Nanobody variants against a flowering plant peptidyl-prolyl cis-trans isomerase

The target is a peptidyl-prolyl cis-trans isomerase from Mesangiospermae.

Target sequence: MWASAEGGAPEVTLETSMGSFTVELYYKHAPRTCRNFIELSRRGYYDNVKFHRIIKDFIVQGGDPTGTGRGGESIYGAKFEDEIKRELKHTGAGILSMANAGPNTNGSQFFITLAPCPSLDGKHTIFGRVCRGMEIIKRLGSVQTDNNDRPIHDVKILRTSVKD

Starting nanobody: QLQLVESGGGLVQAGGSMRLSCAASGSIRDYTMGWHRQAPGKQRELVAAIYETSTDYDDSVKGRFTISRDNTKNTVYLQMNSLKVEDTAVYYCARIGSYIKPADYWGQGTQVTVSS

Here is the predicted structure of the unmutated complex.
């Protein structure tokens, strides 16, 4: 299946230790967030970065090079503002959204939903969706985790590639 | 180990004001801090959060409550105006690590009771 003749959304492919998946980015809805993700992906910032938190039937979270859940920097040199759009909601699996620690605390961490997550609406910037390889997301979401939702055996982003 | 100690709670008449304080035993400078409340028979819920100057409020308190912080004193405040009986709860100060999971550290709570 081929992208629309309107030039298609930017895409990023994440090759993981469990297979590859591709996200398409909502650049018009979340331009600063998408630029951050694209640039970090181009720089190899996510290379060898763990999915450090996986919550069954909820989310797969990663994008912190320290692997602790407390790290990750933006391309802007600081935490940056939320880009919340009323029309975008966590209505199903495969939605790409920014993790944070409060209002306007975006860095580099992101998550992908495994199911509808309405409790996250209005609190996280939605900036894309899985357009290929949803089976890989489901595989990531099925790994065994400890009491802190950390995978018992590391699962990682190996490399990323950007198609714009 | 971070310790958080709330103060300033008590009994107040509806329509009144109250200011809560939360003293932290260590630096809060680079962290999101928040206030949560738990009314009888209900789950603990976020009331307000602050990161630097950015704030977020539950809809039920917008326009009435103001969260603020003083990083040099490692203290977080909640100014509560136009109080309603529905605001009666134990109020907890917290350091928020992620909206997705419970806070990293909690205070022991301070009771706020609003009488009609």

All structures and effects on binding described here are computed, not measured, and reflect a prediction model's assessment of the interface.

Step 1. With Y99R + I100L in CDR3 (numbered sequentially along the chain), computed binding goes up sharply, and this variant becomes the incumbent. The start has no reliable placement on the target. Now binder Arg99 pairs its backbone with that of target Asn100 and lies against Gly102 and Lys123. Binder Leu100 hydrogen-bonds through its backbone to target Arg53 and nestles among Ala99, Phe111, Leu120 and His124. That largely nonpolar pocket should suit leucine, though this step cannot divide the credit between the edits.

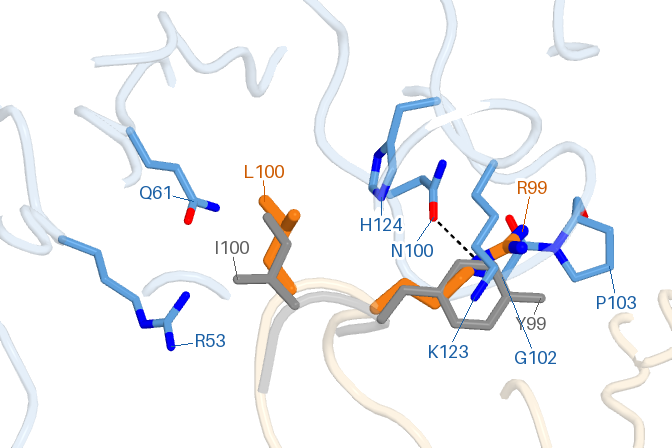
Y99R + I100L, with old side chains gray, new ones orange and target residues blue, including Arg53, Asn100, Gly102, Lys123 and His124. Throughout, dashed lines are the polar contacts of just the one model drawn; the text goes by what most predictions agree on, which may be fewer bonds.

Step 2. S54Q, in CDR2, sends computed binding far down. The incumbent's Ser54 rests against target Pro103 and Asn104 and hydrogen-bonds to the latter, whereas the glutamine variant cannot be placed with confidence. Glutamine can also hydrogen-bond, but it may be too long to do so this close to the loop.

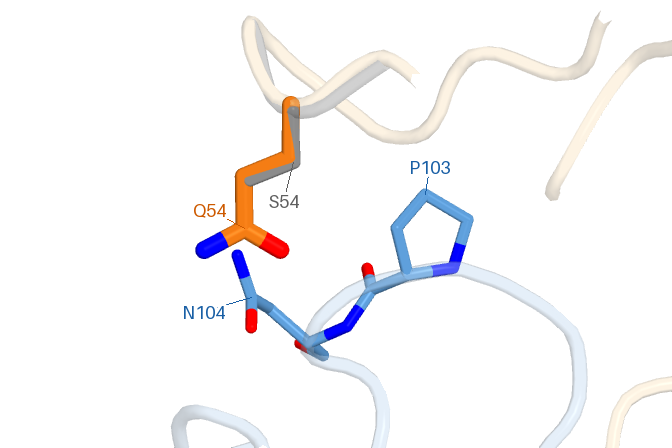
S54Q laid onto the incumbent's pose, beside target Pro103 and Asn104.

Step 3. Computed binding drops steeply with S98N in CDR3. Binder Ser98 only grazes target Asn100 and Ala101, yet asparagine leaves the complex without a dependable pose. Such light contacts do not explain so large a loss.

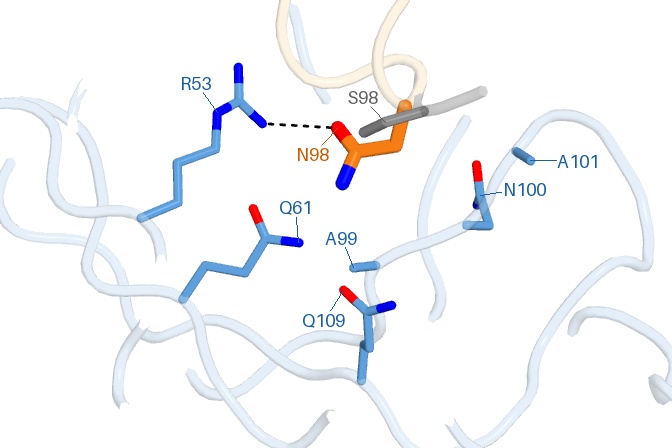
S98N with target Arg53, Gln61, Ala99, Asn100, Ala101 and Gln109.

Step 4. S54I takes computed binding down a long way. Isoleucine lacks the hydroxyl that binder Ser54 offers target Asn104, and no convincing complex emerges. Since a polar and a nonpolar replacement both fare badly, the spot beside target Pro103 probably favors a small residue.

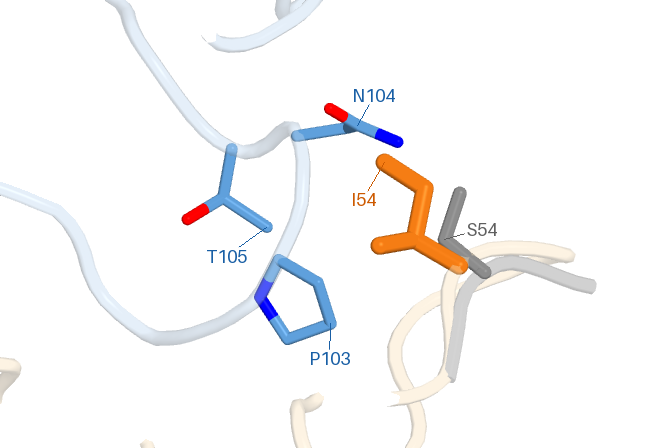
S54I superposed on the incumbent's pose, near target Pro103, Asn104 and Thr105.

Step 5. After I96M, in CDR3, computed binding falls heavily. Binder Ile96 just brushes target Ala101, and with methionine the docking becomes uncertain. The branched side chain might help hold CDR3 in shape, but its target contact alone does not account for the result.

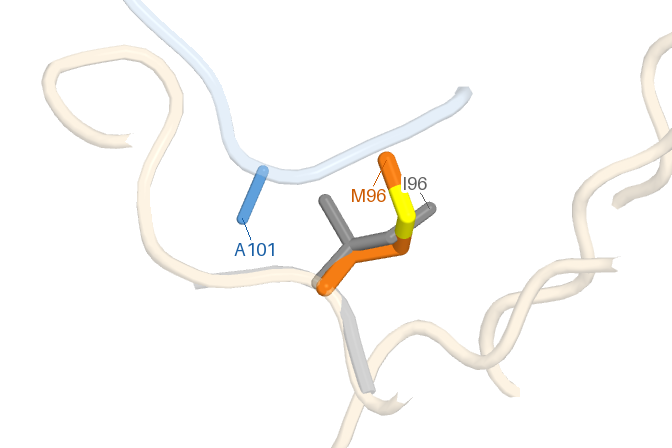
I96M placed on the incumbent's pose, next to target Ala101.

Step 6. L100I restores the starting residue, and computed binding goes far down. Binder Leu100 sits in the pocket around target Phe111 and Leu120, while its isomer yields no trustworthy pose. This isolates part of step 1: binder Arg99 is not enough without the leucine. The isomers are similarly hydrophobic, so the difference probably lies in where the side chain branches.

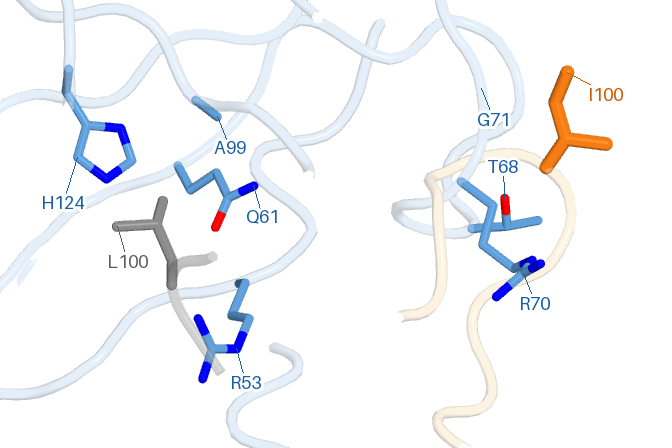
L100I overlaid on the incumbent's pose, with target residues including Arg53, Gln61, Ala99 and His124.

Step 7. Computed binding goes up with G97E in CDR3, and the edit is carried forward. Binder Gly97 makes only glancing contact with target Ala101, but Glu97 lies along target Arg70 and forms a salt bridge with it. Binder Leu100 also picks up target Ile59. Pairing a carboxylate with that arginine, from a position that had no side chain, is the likeliest source of the gain.

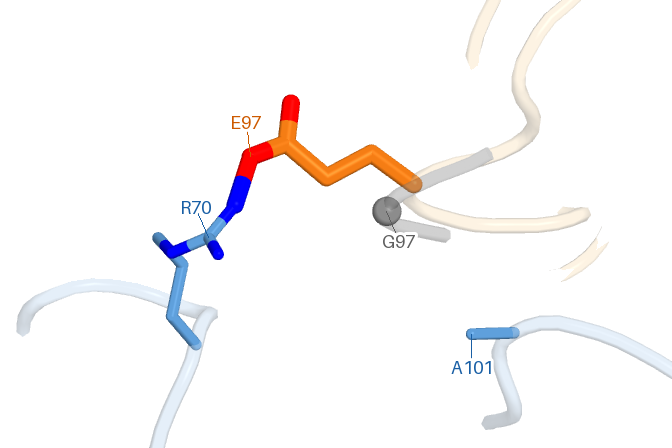
G97E with target Arg70 and Ala101.

Step 8. K101W, in CDR3, brings computed binding down sharply. The incumbent's Lys101 leans on target Arg53; the tryptophan variant has no well-defined position on the target. A rigid indole may be too bulky for a place that a slender, flexible chain can occupy.

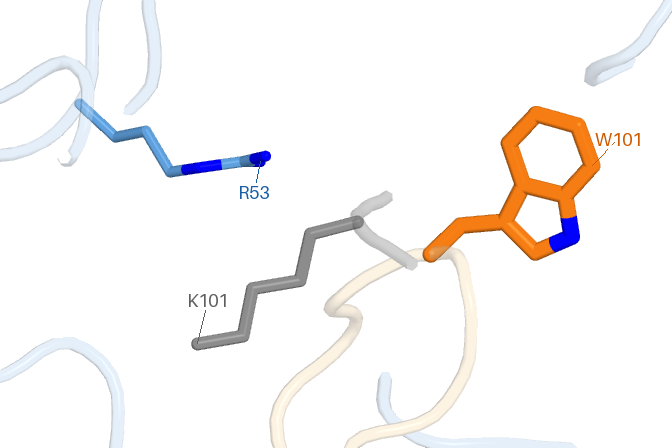
K101W laid onto the incumbent's pose, beside target Arg53.

Step 9. L100I is tried with Glu97 present, and computed binding goes down, so leucine stays. This time there is a pose to inspect. Binder Ile100 keeps target Ile59, Phe111 and His124 and packs against Arg53 and Phe58, but it loses Ala99, Leu120 and the hydrogen bond from its backbone to Arg53. Binder Arg99 gains contact with target His124. Branching next to the backbone seems to seat the residue differently, and less well, in the pocket.

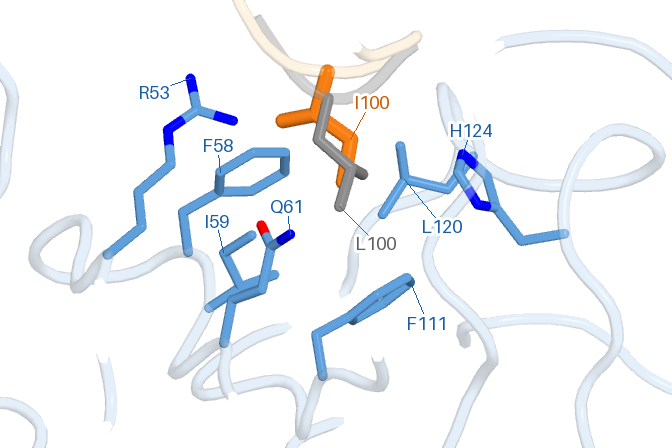
L100I among target Arg53, Phe58, Ile59, Gln61, Phe111, Leu120 and His124.

Step 10. S98D leaves computed binding about level and is not adopted. Binder Asp98 trades serine's faint contacts with target Asn100 and Ala101 for a hydrogen bond to Gln61. The cost of stripping water from a carboxylate may offset that bond. Aspartate is about as large as asparagine, so size alone is a poor explanation for step 3, although that variant also lacked Glu97.

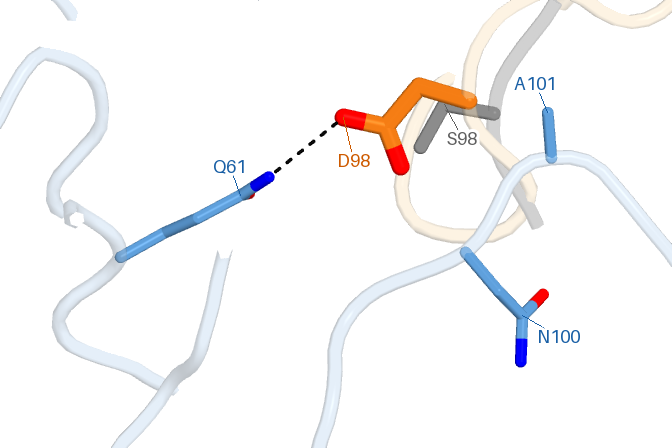
S98D with target Gln61, Asn100 and Ala101.

Step 11. With L100Y, computed binding plunges. Binder Leu100 is surrounded by target Ile59, Ala99, Phe111, Leu120 and His124, and the tyrosine variant cannot be docked reliably. A long, flat ring with a polar tip presumably fits this pocket less well than a compact aliphatic group.

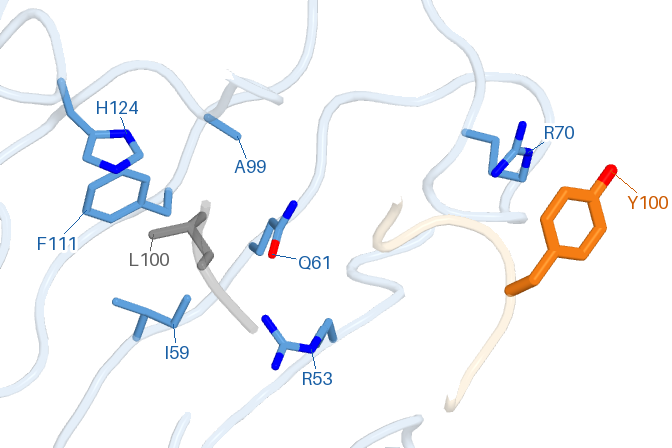
L100Y superposed on the incumbent's pose, with target residues including Arg53, Ile59, Ala99, Phe111 and His124.

Step 12. Computed binding holds roughly steady with K101Q, and the incumbent keeps its lysine. Binder Gln101 rests on target Arg53 just as Lys101 does, while binder Arg99 adds a contact with target His124. The positive charge thus appears dispensable, which supports bulk or shape as the trouble with tryptophan.

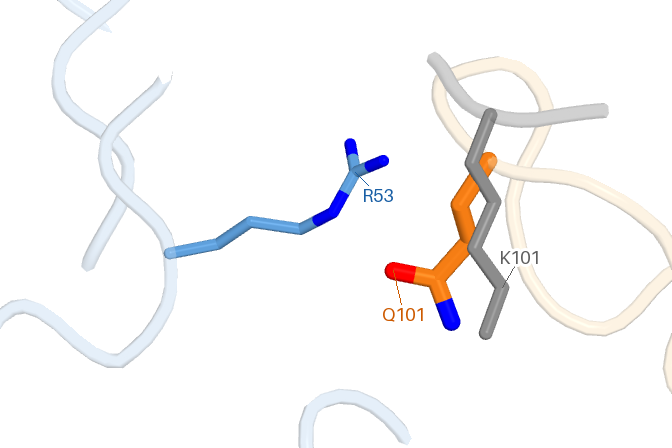
K101Q beside target Arg53.

Step 13. Y31R + Y51N, in CDR1 and CDR2 respectively, drives computed binding far down. Binder position 31 has no persistent target contact with either residue. Binder Tyr51 lies against target Lys79 and Thr105, and Asn51 exchanges that packing for a hydrogen bond to the backbone of target Pro103. Binder Arg99 also comes to touch Pro103 and loses a hydrogen bond to the target's Gly102 backbone. Losing the aromatic surface is a plausible cause, but an indirect effect of Y31R cannot be excluded.

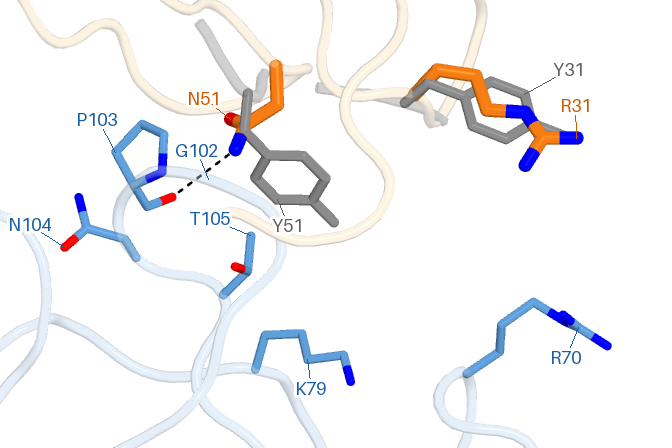
Y31R + Y51N with target Arg70, Lys79 and the stretch from Gly102 to Thr105.

Step 14. R99H moves computed binding up, giving a new incumbent. Binder Arg99 hydrogen-bonds with target Asn100 and the Gly102 backbone, and touches Gly102 and Lys123. His99 instead lies among target Ala99, Asn100, Ala101 and Gln109, its backbone bonding to Gln61 and to the backbone of Gly69. Binder Leu100 takes over the backbone pairing with target Asn100 and gains Gln61 while giving up Ile59 and Leu120, and binder Ile96 settles against target Ala101. The compact ring appears to let CDR3 reseat, so the gain may belong to the whole rearrangement.

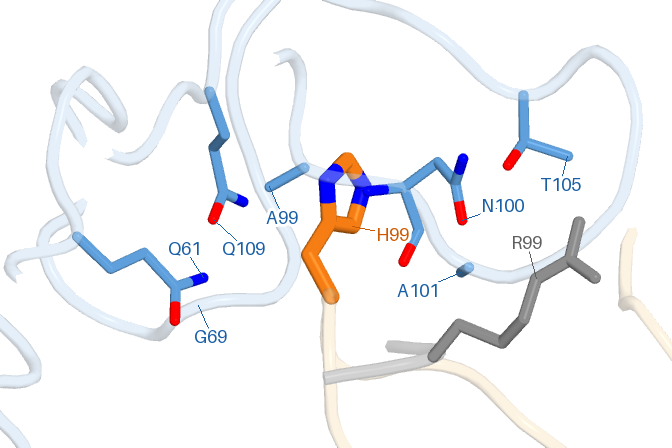
R99H, with the old binder laid onto the new pose, among target residues including Gln61, Gly69, Asn100, Ala101 and Gln109.

Step 15. L100Y, now alongside His99, pulls computed binding down steeply. In the incumbent, Leu100 contacts target Gln61, Ala99, Phe111 and His124, with its backbone bonded to Arg53 and Asn100. Tyrosine again gives no credible pose, suggesting that the reseated loop offers no more room for its ring.

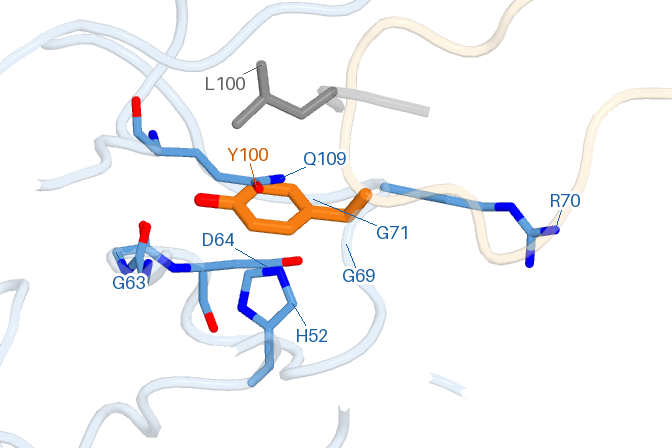
L100Y placed on the incumbent's pose, with target residues including His52, Gly69, Arg70 and Gln109.

Step 16. Computed binding goes down by a wide margin with E97R + H99W. Binder Arg97 still touches target Arg70, but like charges now sit where the salt bridge was. Binder Trp99 lies against target Gly102, Pro103 and Lys123, away from the histidine's site. Binder Leu100 regains target Ile59 and Leu120 but loses Gln61 and its backbone pairing with Asn100. Elsewhere, binder Ile96 leaves target Ala101 and binder Thr32 meets target Gly102. Repulsion and the loop's shift could both contribute, and neither edit is tested alone.

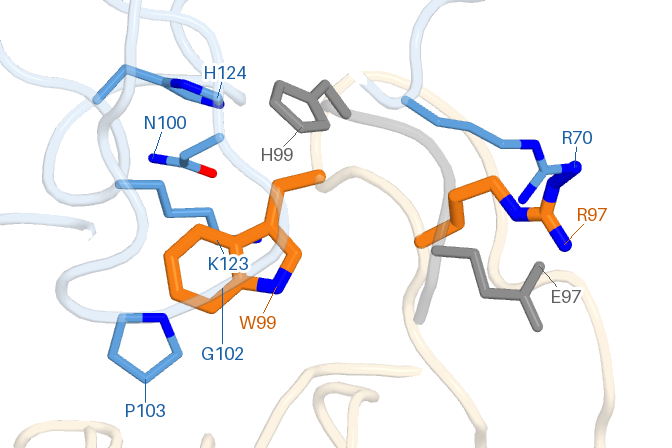
E97R + H99W, with the old binder laid onto the new pose, near target residues including Arg70, Gly102, Pro103 and Lys123.

Step 17. D56M + L100W produces a large fall in computed binding, and the incumbent stands. Binder Asp56, in CDR2, touches target Pro103 and forms a salt bridge with Lys123, which methionine cannot do. Tryptophan, meanwhile, is larger even than the tyrosine that fares poorly at binder position 100. The variant's placement is too uncertain to read contacts from, and either edit or both could be responsible.

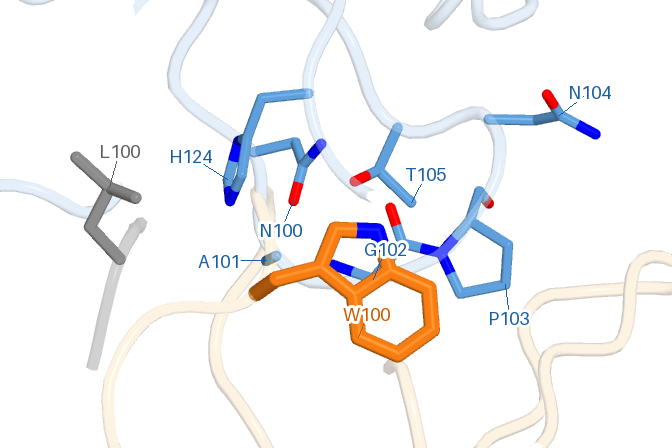
L100W overlaid on the incumbent's pose, with target Asn100 through Thr105 and His124.

The best design overall differs from the start by G97E + Y99H + I100L. Its computed binding is far above the start's, and its interface is predicted with confidence.

Final nanobody: QLQLVESGGGLVQAGGSMRLSCAASGSIRDYTMGWHRQAPGKQRELVAAIYETSTDYDDSVKGRFTISRDNTKNTVYLQMNSLKVEDTAVYYCARIESHLKPADYWGQGTQVTVSS

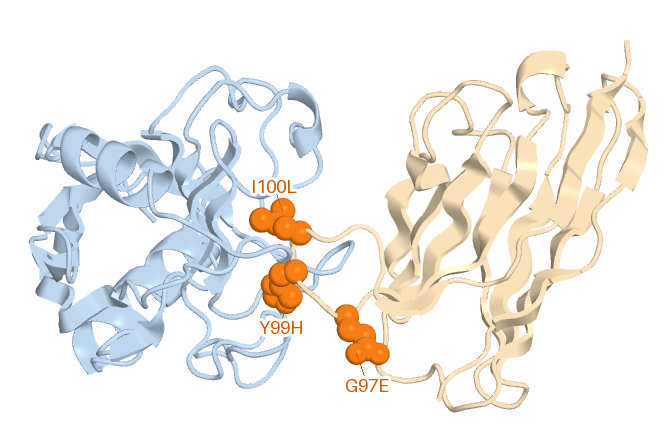
The whole final complex, with the target pale blue, the binder pale orange and side chains that differ from the start as orange spheres.

Against this target, the predictions favor a CDR3 that combines a well-shaped hydrophobic anchor, backbone hydrogen bonds and complementary charge. At binder position 100 they prefer leucine, set against target Ala99, Phe111 and His124, over isoleucine or tyrosine. At position 99 they prefer histidine to arginine, with the compact ring beside target Asn100, Ala101 and Gln109. Position 97 does best with an acidic side chain, Glu97 joining binder Asp104 in pairing with target Arg70. Ile96 is favored over methionine. There is some latitude at position 98, which accepts serine or aspartate, and at 101, which accepts lysine or glutamine, although both were varied only with Arg99 present.

Outside CDR3, the favored arrangement keeps a small hydrogen-bonding Ser54 at target Asn104, an aromatic Tyr51 against target Lys79 and Thr105, and an acidic Asp56 at target Lys123. The evidence for Tyr51 and Asp56 is less direct, as each was changed only in a paired edit. Binder Thr32 and the backbone of Tyr57 add modelled hydrogen bonds to target Ala101 and Lys123, respectively, but neither was varied.

The predictions argue against larger residues at binder position 54, asparagine at 98, and bulky aromatics at 100 or 101. Less certainly, since the two came together, they also disfavor tryptophan at 99 and a positive charge at 97 facing target Arg70.